Researcher: An arginine juts from an alanine-rich helix of our target, a methylated-DNA--[protein]-cysteine S-methyltransferase from Micromonosporaceae. The target reads: MMRHSTMDTPAGAFTAVVSDGGAVRAAGFTTDVGGLLRLVHPELAGETRPVADLGAVSAAVRCYLDGDLAALDEVPVEQRTGGAFMAHAWQVMREIKPGAPVTYTQFAELAGRPAAVRAAAAACARNPVALFVPCHRVLRIDGTLGGYRWGLDVKAWLLEHERH

The starting minibinder reads: SESRREALIELMRELIEELLEALKKGADDEEKEDFRRMFLEDDDPDPIVLLEAFIIVMDDIADNGELDEETYAEFRARAEAILRELKELEAQ

Predicted structure:
């Protein structure tokens, strides 16, 4: 059975949903657990119960918020998609370092399809695991934010937090 | 010809609109608007590049259960046919 927990952050309420084994399957800046569960691939979907704390996962988020920007790197993530590009794009996204955002064009290049900027943007938009898979680190070439499922104010906060 | 190219672009746009309307799950309004902006609101897209990206996204949508298998198969076949003909026109 999956578990979920919501914590307050300076960017708003943050909810993570983890597998029985402790891997993050969904995360977002929301209190809407049902909405998060709809982002989980059907083969990974299931029941979840609320808990006060997700242990090592919640501790890693607190460390990140306290300024240890690499604290999330080792948190296991479990995502599923039928497309090879989408799966690879999410893996590459985790390699984008805090404080070193890339453009959508650069991200498409890193994901192995430099002409597929729109598909790279779709990988960001369809990311079920905010923060741990850092789609907030992908920007437009002119430095503007582009989009973010959880709001551009949250994206801006995360980017500013990571500058330090 | 340019007339045929324009007809293919219209078929492509029609297919993209149909996919948006065929989505089963309650994809939120922002997600649908992002998709519309990405695929339908570009002034002068390269239709081959756009359609290739659209196929990647459609495959993910279908795998995630947001589109029934029969509709996906129809849309995928239509997209491939449009893509093939666009590539043939460009090669002339």
């Amino acid at each position: 059975m999956m578990r979920h927990s919501t914590m307050d952050t300076p960017a708003g309420a943050f909810t993570a949903v983890v597998s029985d084994g402790g891997a993050v399957r969904a995360a977002g800046f929301t209190t809407d657990v049902g909405g998060l569960l709809r982002l989980v691939h059907p083969e990974l979907a299931g029941e979840t119960r609320p808990v006060a704390d997700l242990g090592a996962v919640s501790a890693a988020v607190r460390c990140y918020l306290d300024g240890d920007l690499a604290a999330l790197d080792e948190v296991p993530v479990e995502q599923r998609t039928g497309g090879a590009f989408m799966a690879h794009a999410w893996q590459v996204m985790r390699e984008i370092k805090p404080g070193a955002p890339v453009t959508y064009t650069q991200f498409a290049e890193l994901a192995g399809r430099p002409a597929a900027v729109r598909a790279a943007a779709a990988a960001c938009a369809r990311n079920p695991v905010a923060l741990f898979v850092p789609c907030h680190r992908v920007l437009r070439i002119d430095g503007t934010l582009g989009g973010y499922r959880w709001g551009l104010d949250v994206k801006a906060w995360l980017l500013e937090h990571e500058r330090h | 010809s340019e007339s045929r190219r324009e007809a293919l672009i219209e078929l492509m746009r029609e297919l993209i609109e149909e996919l948006l309307e065929a989505l089963k799950k309650g994809a939120d309004d922002e997600e649908k608007e992002d998709f519309r902006r990405m695929f339908l609101e570009d002034d002068d897209p390269d239709p081959i590049v756009l359609l290739e990206a659209f196929i990647i996204v459609m495959d993910d949508i279908a795998d995630n259960g947001e589109l029934d298998e029969e509709t996906y198969a129809e849309f995928r076949a239509r997209a491939e046919a449009i893509l093939r003909e666009l590539k043939e026109l460009e090669a002339q």

Modeller: That arginine is the target's R118. Every structure and outcome here is computed, with binding judged by a model rather than measured.

Researcher: Mutations are always in the binder, and contacts are with the target. Round one is V57Y, in helix 3, where valine grazes A122 and R126.

Modeller: It is predicted to bind far worse than the start, with no reliable pose. Tyrosine may be too bulky here.

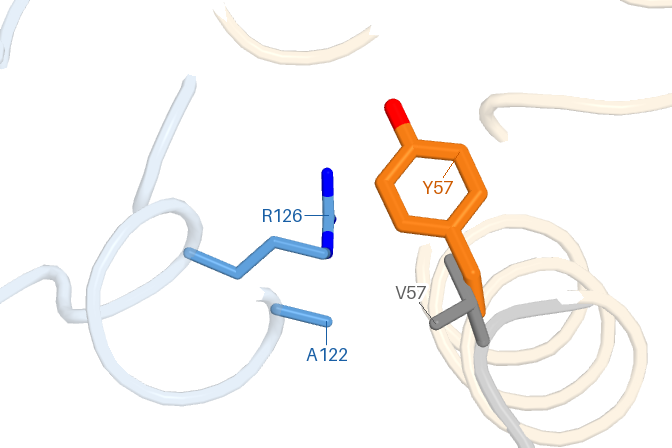
V57Y near A122 and R126, with the old side chain gray, the new one orange and target residues blue. Here and below, any dashes link polar atoms that lie close in one sampled model; only those that persist from model to model count as bonds in the text.

Researcher: What about M38F+D42S+A53L+N64F? M38, in helix 2, lies against R118, A121 and A122, and loop residue D42 salt-bridges R118. In helix 3, A53 touches R118 and A119, and N64 brushes H41, P42 and R126.

Modeller: The modelled interaction gets much weaker, and placement is uncertain. Crowding is plausible, but no single mutation can be blamed.

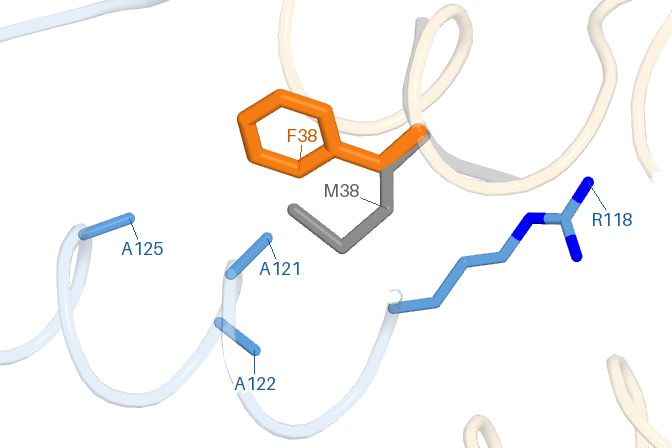
M38F overlaid on the earlier pose, beside R118, A121 and A122.

Researcher: And E31Y+A53F+D63S? E31, in helix 2, pairs with R126 and R149. A53 sits against R118 and A119, and D63, in helix 3, hydrogen-bonds to H41 and G82.

Modeller: That is expected to reduce affinity. No dependable pose emerges, so lost polar contacts and added bulk are only suspects.

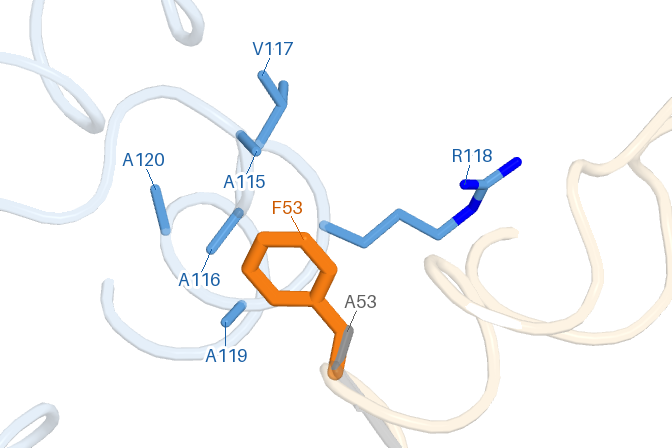
A53F overlaid on the earlier pose, near R118 and A119.

Researcher: Next is M38V+L50Y+A53L+G65M. M38, A53 and helix 3's L50 all rest on R118, while loop residue G65 skims P42.

Modeller: It is much less likely to bind, by the model, which cannot place it reliably. The fit around R118 may be disrupted.

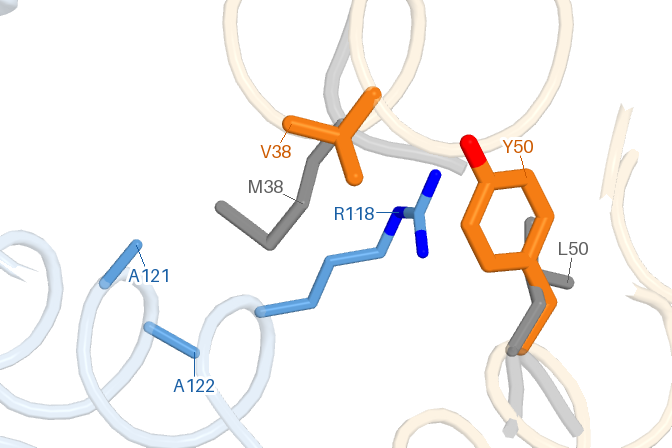
M38V and L50Y overlaid on the earlier pose, around R118, A121 and A122.

Researcher: How about G26N+N64E+E66R? G26, in a loop, grazes R38, N64 brushes H41, P42 and R126, and loop residue E66 salt-bridges R126.

Modeller: Predicted affinity falls sharply, without a trustworthy pose. The binder's new R66 could repel R126, though that mutation isn't isolated.

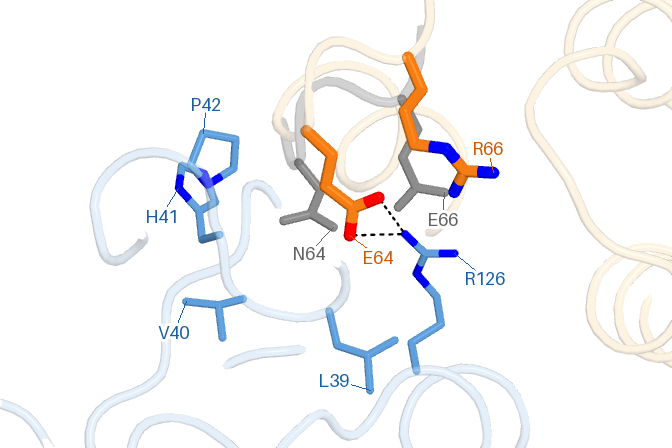
N64E and E66R near H41, P42 and R126.

Researcher: And K25W+M38Q+L50V+A53R? K25, in a loop, has no lasting contact, and the others flank R118.

Modeller: It is predicted to bind much worse, with no settled pose. A positive charge beside R118 is one possible cause. The start remains the running best.

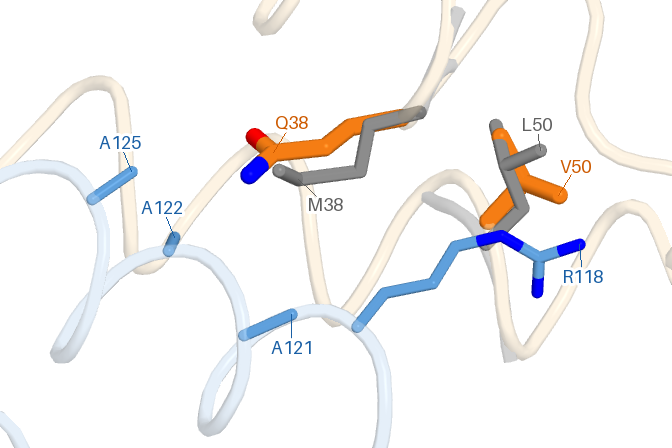
M38Q and L50V overlaid on the earlier pose, near R118, A121 and A122.

Researcher: Round seven is E30F, in helix 2, where glutamate only skirts Y148 and R149.

Modeller: This is expected to enhance affinity greatly, and becomes the running best. F30 lies against A125, Y148 and R149, although A53 loses its packing with A119. The ring probably covers nonpolar surface that glutamate leaves unused.

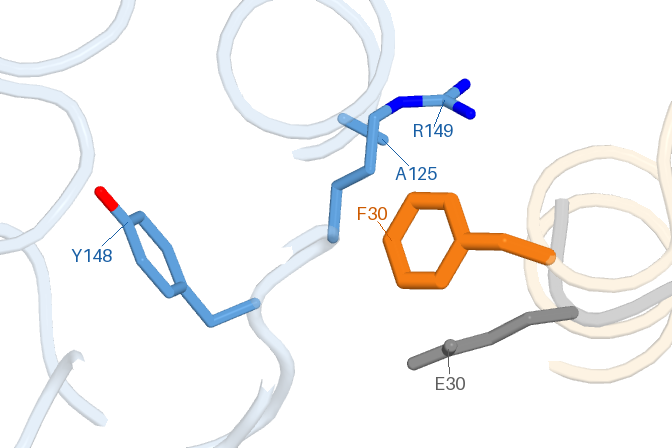
E30F beside A125, Y148 and R149.

Researcher: What does D42R do on that design? The aspartate leans on R118 and salt-bridges it.

Modeller: The modelled interaction gets far weaker. The binder shifts pose, with R42 hydrogen-bonding to the backbone of R38 and L39. Reversing an engaged salt bridge may dislodge it.

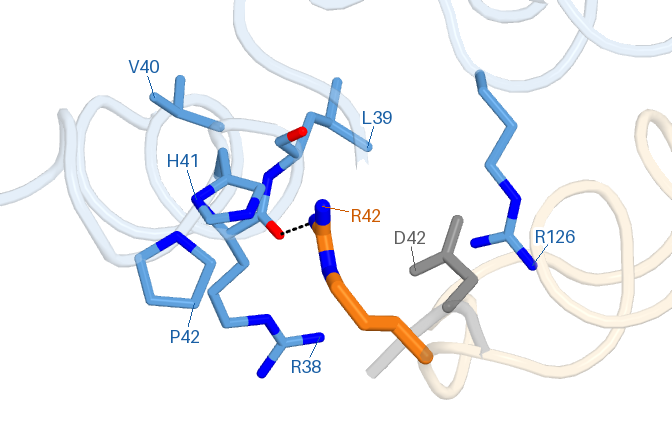
D42R near R38, L39 and R126, with the old binder overlaid on the new pose.

Researcher: And N64Y? The asparagine lightly touches H41, P42, R80 and R126.

Modeller: It is predicted to bind far worse. Yet Y64 rests on H41 and P42 and hydrogen-bonds to R80's backbone, while D60 gains a bond to G82's backbone. These contacts don't explain the loss.

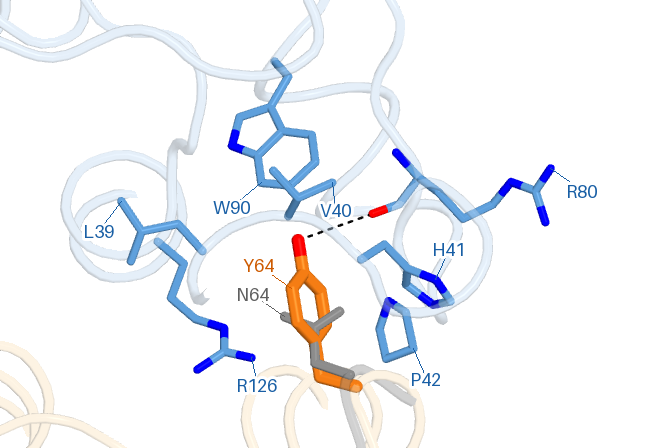
N64Y among H41, P42 and R80.

Researcher: What about N64D, replacing the same loosely engaged asparagine?

Modeller: It is less likely to bind, by the model. D64 salt-bridges R126, but M38 slips off A121. Perhaps R126 already has enough acidic partners. The E30F design stays the running best.

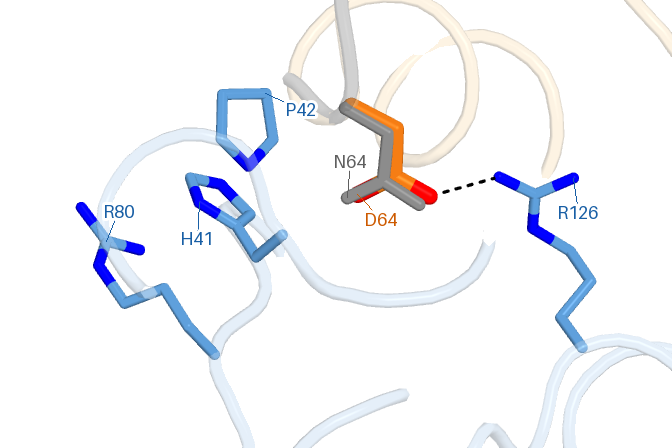
N64D near H41, P42, R80 and R126.

Researcher: Next comes A27V+F35L+A53S. A27, in a loop, and F35, in helix 2, have no stable contacts, and A53 now just grazes R118 and A119.

Modeller: Expected affinity rises, making this the running best. V27 and L35 still hold no contact, but S53 fits against R118 and A119. E31 engages R126 and R149 more fully, and V49 meets A115. Serine may be small enough to seat snugly, though the credit belongs to the set.

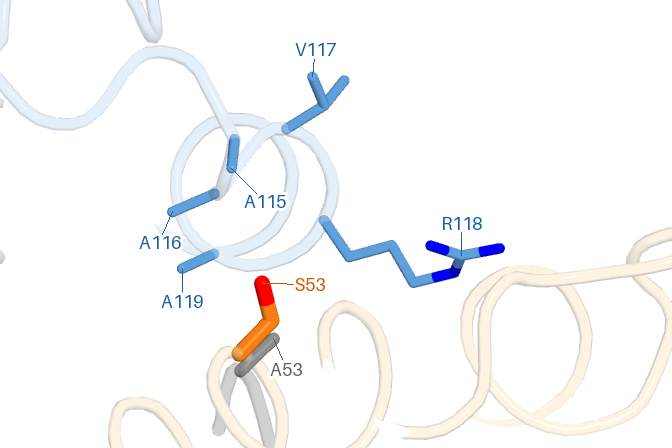
A53S beside R118 and A119.

Researcher: And D28Y+I56D+D60L+D63Q? Loop residue D28 pairs with R149. In helix 3, I56 lies on F85, R113 and A119, D60 bonds to T81 and R126, and D63 to H41 and G82.

Modeller: It is predicted to bind much worse, with no credible pose. Removing those acids while charging a nonpolar contact probably mismatches the surface.

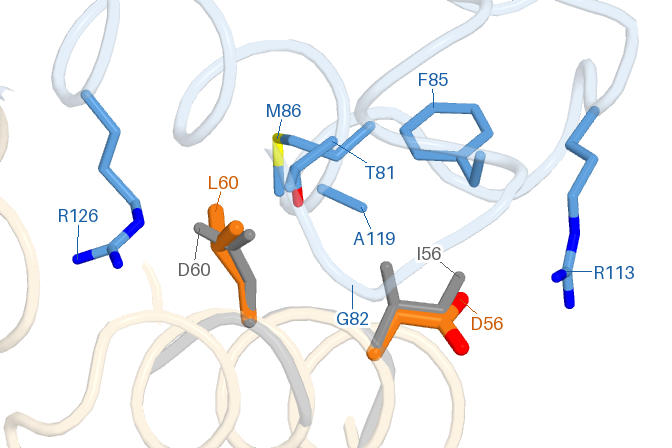
I56D and D60L overlaid on the earlier pose, near T81, F85, M86 and R126.

Researcher: How about F30Q+V49I+I56V+I61M? F30 covers A125, Y148 and R149. In helix 3, V49 touches A115, I56 touches F85, R113 and A119, and I61 grazes R126.

Modeller: The modelled interaction weakens greatly. Q30 holds no contact and V56 loses R113, while I49 and M61 touch what their predecessors did. Packing also loosens at E31 and V57. Losing the ring is the likeliest cause, given round seven.

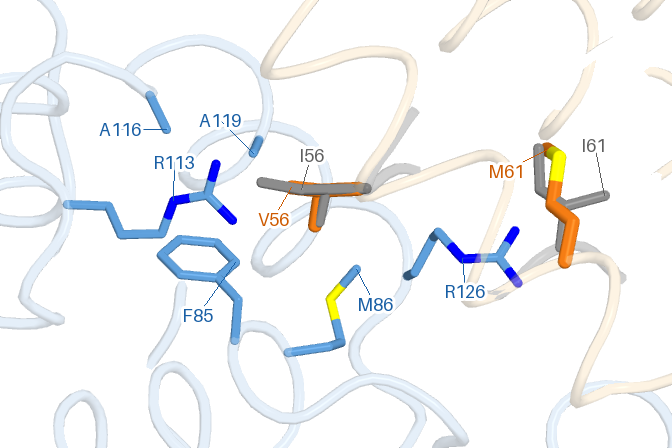
I56V and I61M near F85, R113, A119 and R126.

Researcher: And L50E+D60S? L50 rests on R118. D60 hydrogen-bonds to T81, touches M86 and salt-bridges R126.

Modeller: That is expected to reduce affinity sharply, so round eleven's design stays the running best. E50 finds no lasting partner, despite its charge. S60 hydrogen-bonds to T81 and R126 but lacks the salt bridge and M86 contact. Either loss could matter.

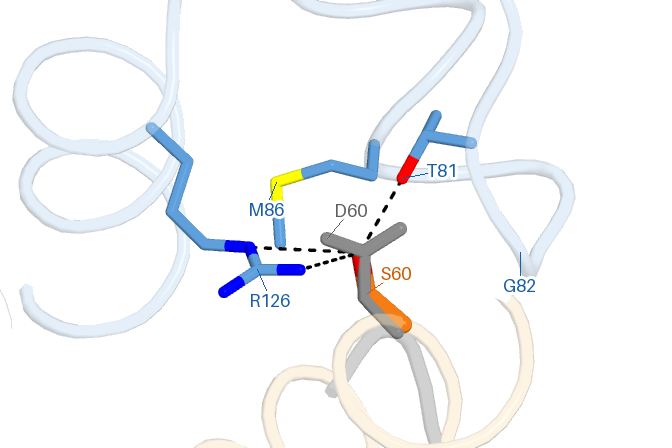
D60S near T81, M86 and R126.

Researcher: Now E31T+V49A+L50V+N64Y. E31 pairs with R126 and R149, V49 touches A115, L50 touches R118, and N64 brushes H41, P42, R80 and R126.

Modeller: It is predicted to bind better and becomes the running best. T31 hydrogen-bonds to R149, A49 only skims A115, and V50 keeps R118. Y64 repeats its round nine contacts. S53 and D60 gain bonds to the backbones of A119 and G82, and I56 reaches M86. The smaller side chains may let helix 3 settle and accommodate tyrosine, but nothing isolates that.

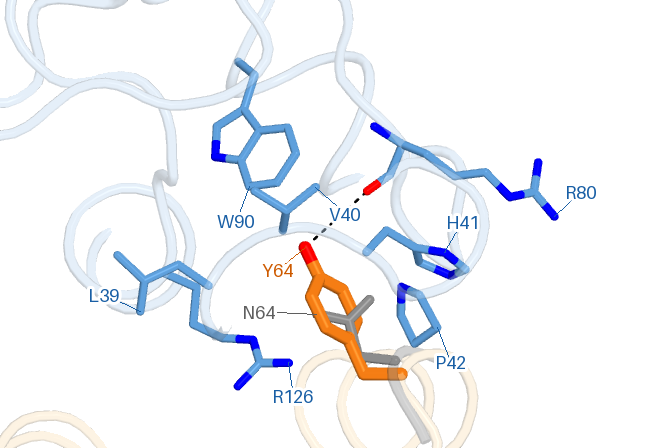
N64Y beside H41, P42 and R80.

Researcher: And D34A+D42R? D34, in helix 2, lies against A125, and D42 now only grazes R118.

Modeller: It is more likely to bind, by the model, so both mutations stay. A34 scarcely reaches A125, R42 sits near the like-charged R118, and M38 and V57 lose packing with R118 and A122, respectively. The contacts don't explain the gain. Unlike round eight, there is no salt bridge at 42 to break, which may make arginine tolerable.

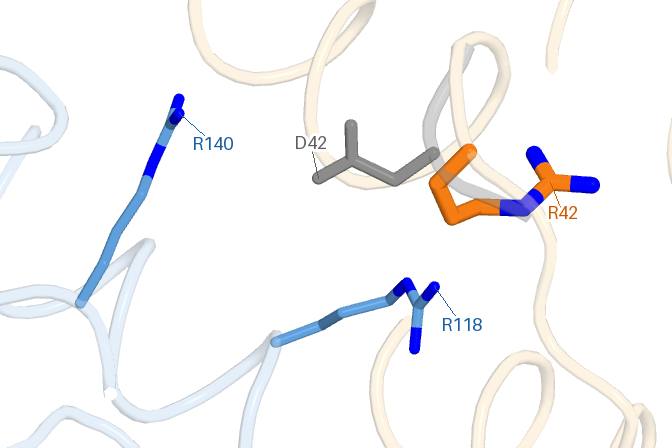
D42R with the target's R118 and R140.

Researcher: Which design is best overall?

Modeller: That last one, predicted to bind far better than the start, with a confidently modelled interface. It carries A27V+E30F+E31T+D34A+F35L+D42R+V49A+L50V+A53S+N64Y and reads: SESRREALIELMRELIEELLEALKKGVDDFTKEALRRMFLERDDPDPIAVLESFIIVMDDIADYGELDEETYAEFRARAEAILRELKELEAQ

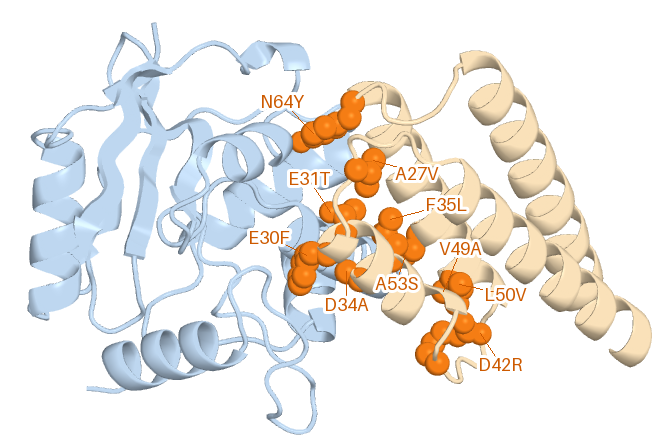
The final complex, with the target pale blue, the binder pale orange and side chains changed from the start as orange spheres.

Researcher: What does this target want from a binder?

Modeller: The predictions most clearly favor an aromatic ring at binder position 30, against A125, Y148 and R149. The best design surrounds the target's R118 with nonpolar F39 and V50, a small S53 and an acidic D44, with M38 on A121 and A122 and I56 on F85 and M86. It keeps acids elsewhere too: D28 for R149, D60 and E66 for R126, and D63 for H41 and G82. Support for most of these comes from contacts or grouped mutations.

The predictions argue against tyrosine at 57, aspartate at 64 and, less directly, large residues at 53 or stripping those acids. Tyrosine at 64 and arginine at 42 each lower predicted affinity alone, and are favored only alongside other changes.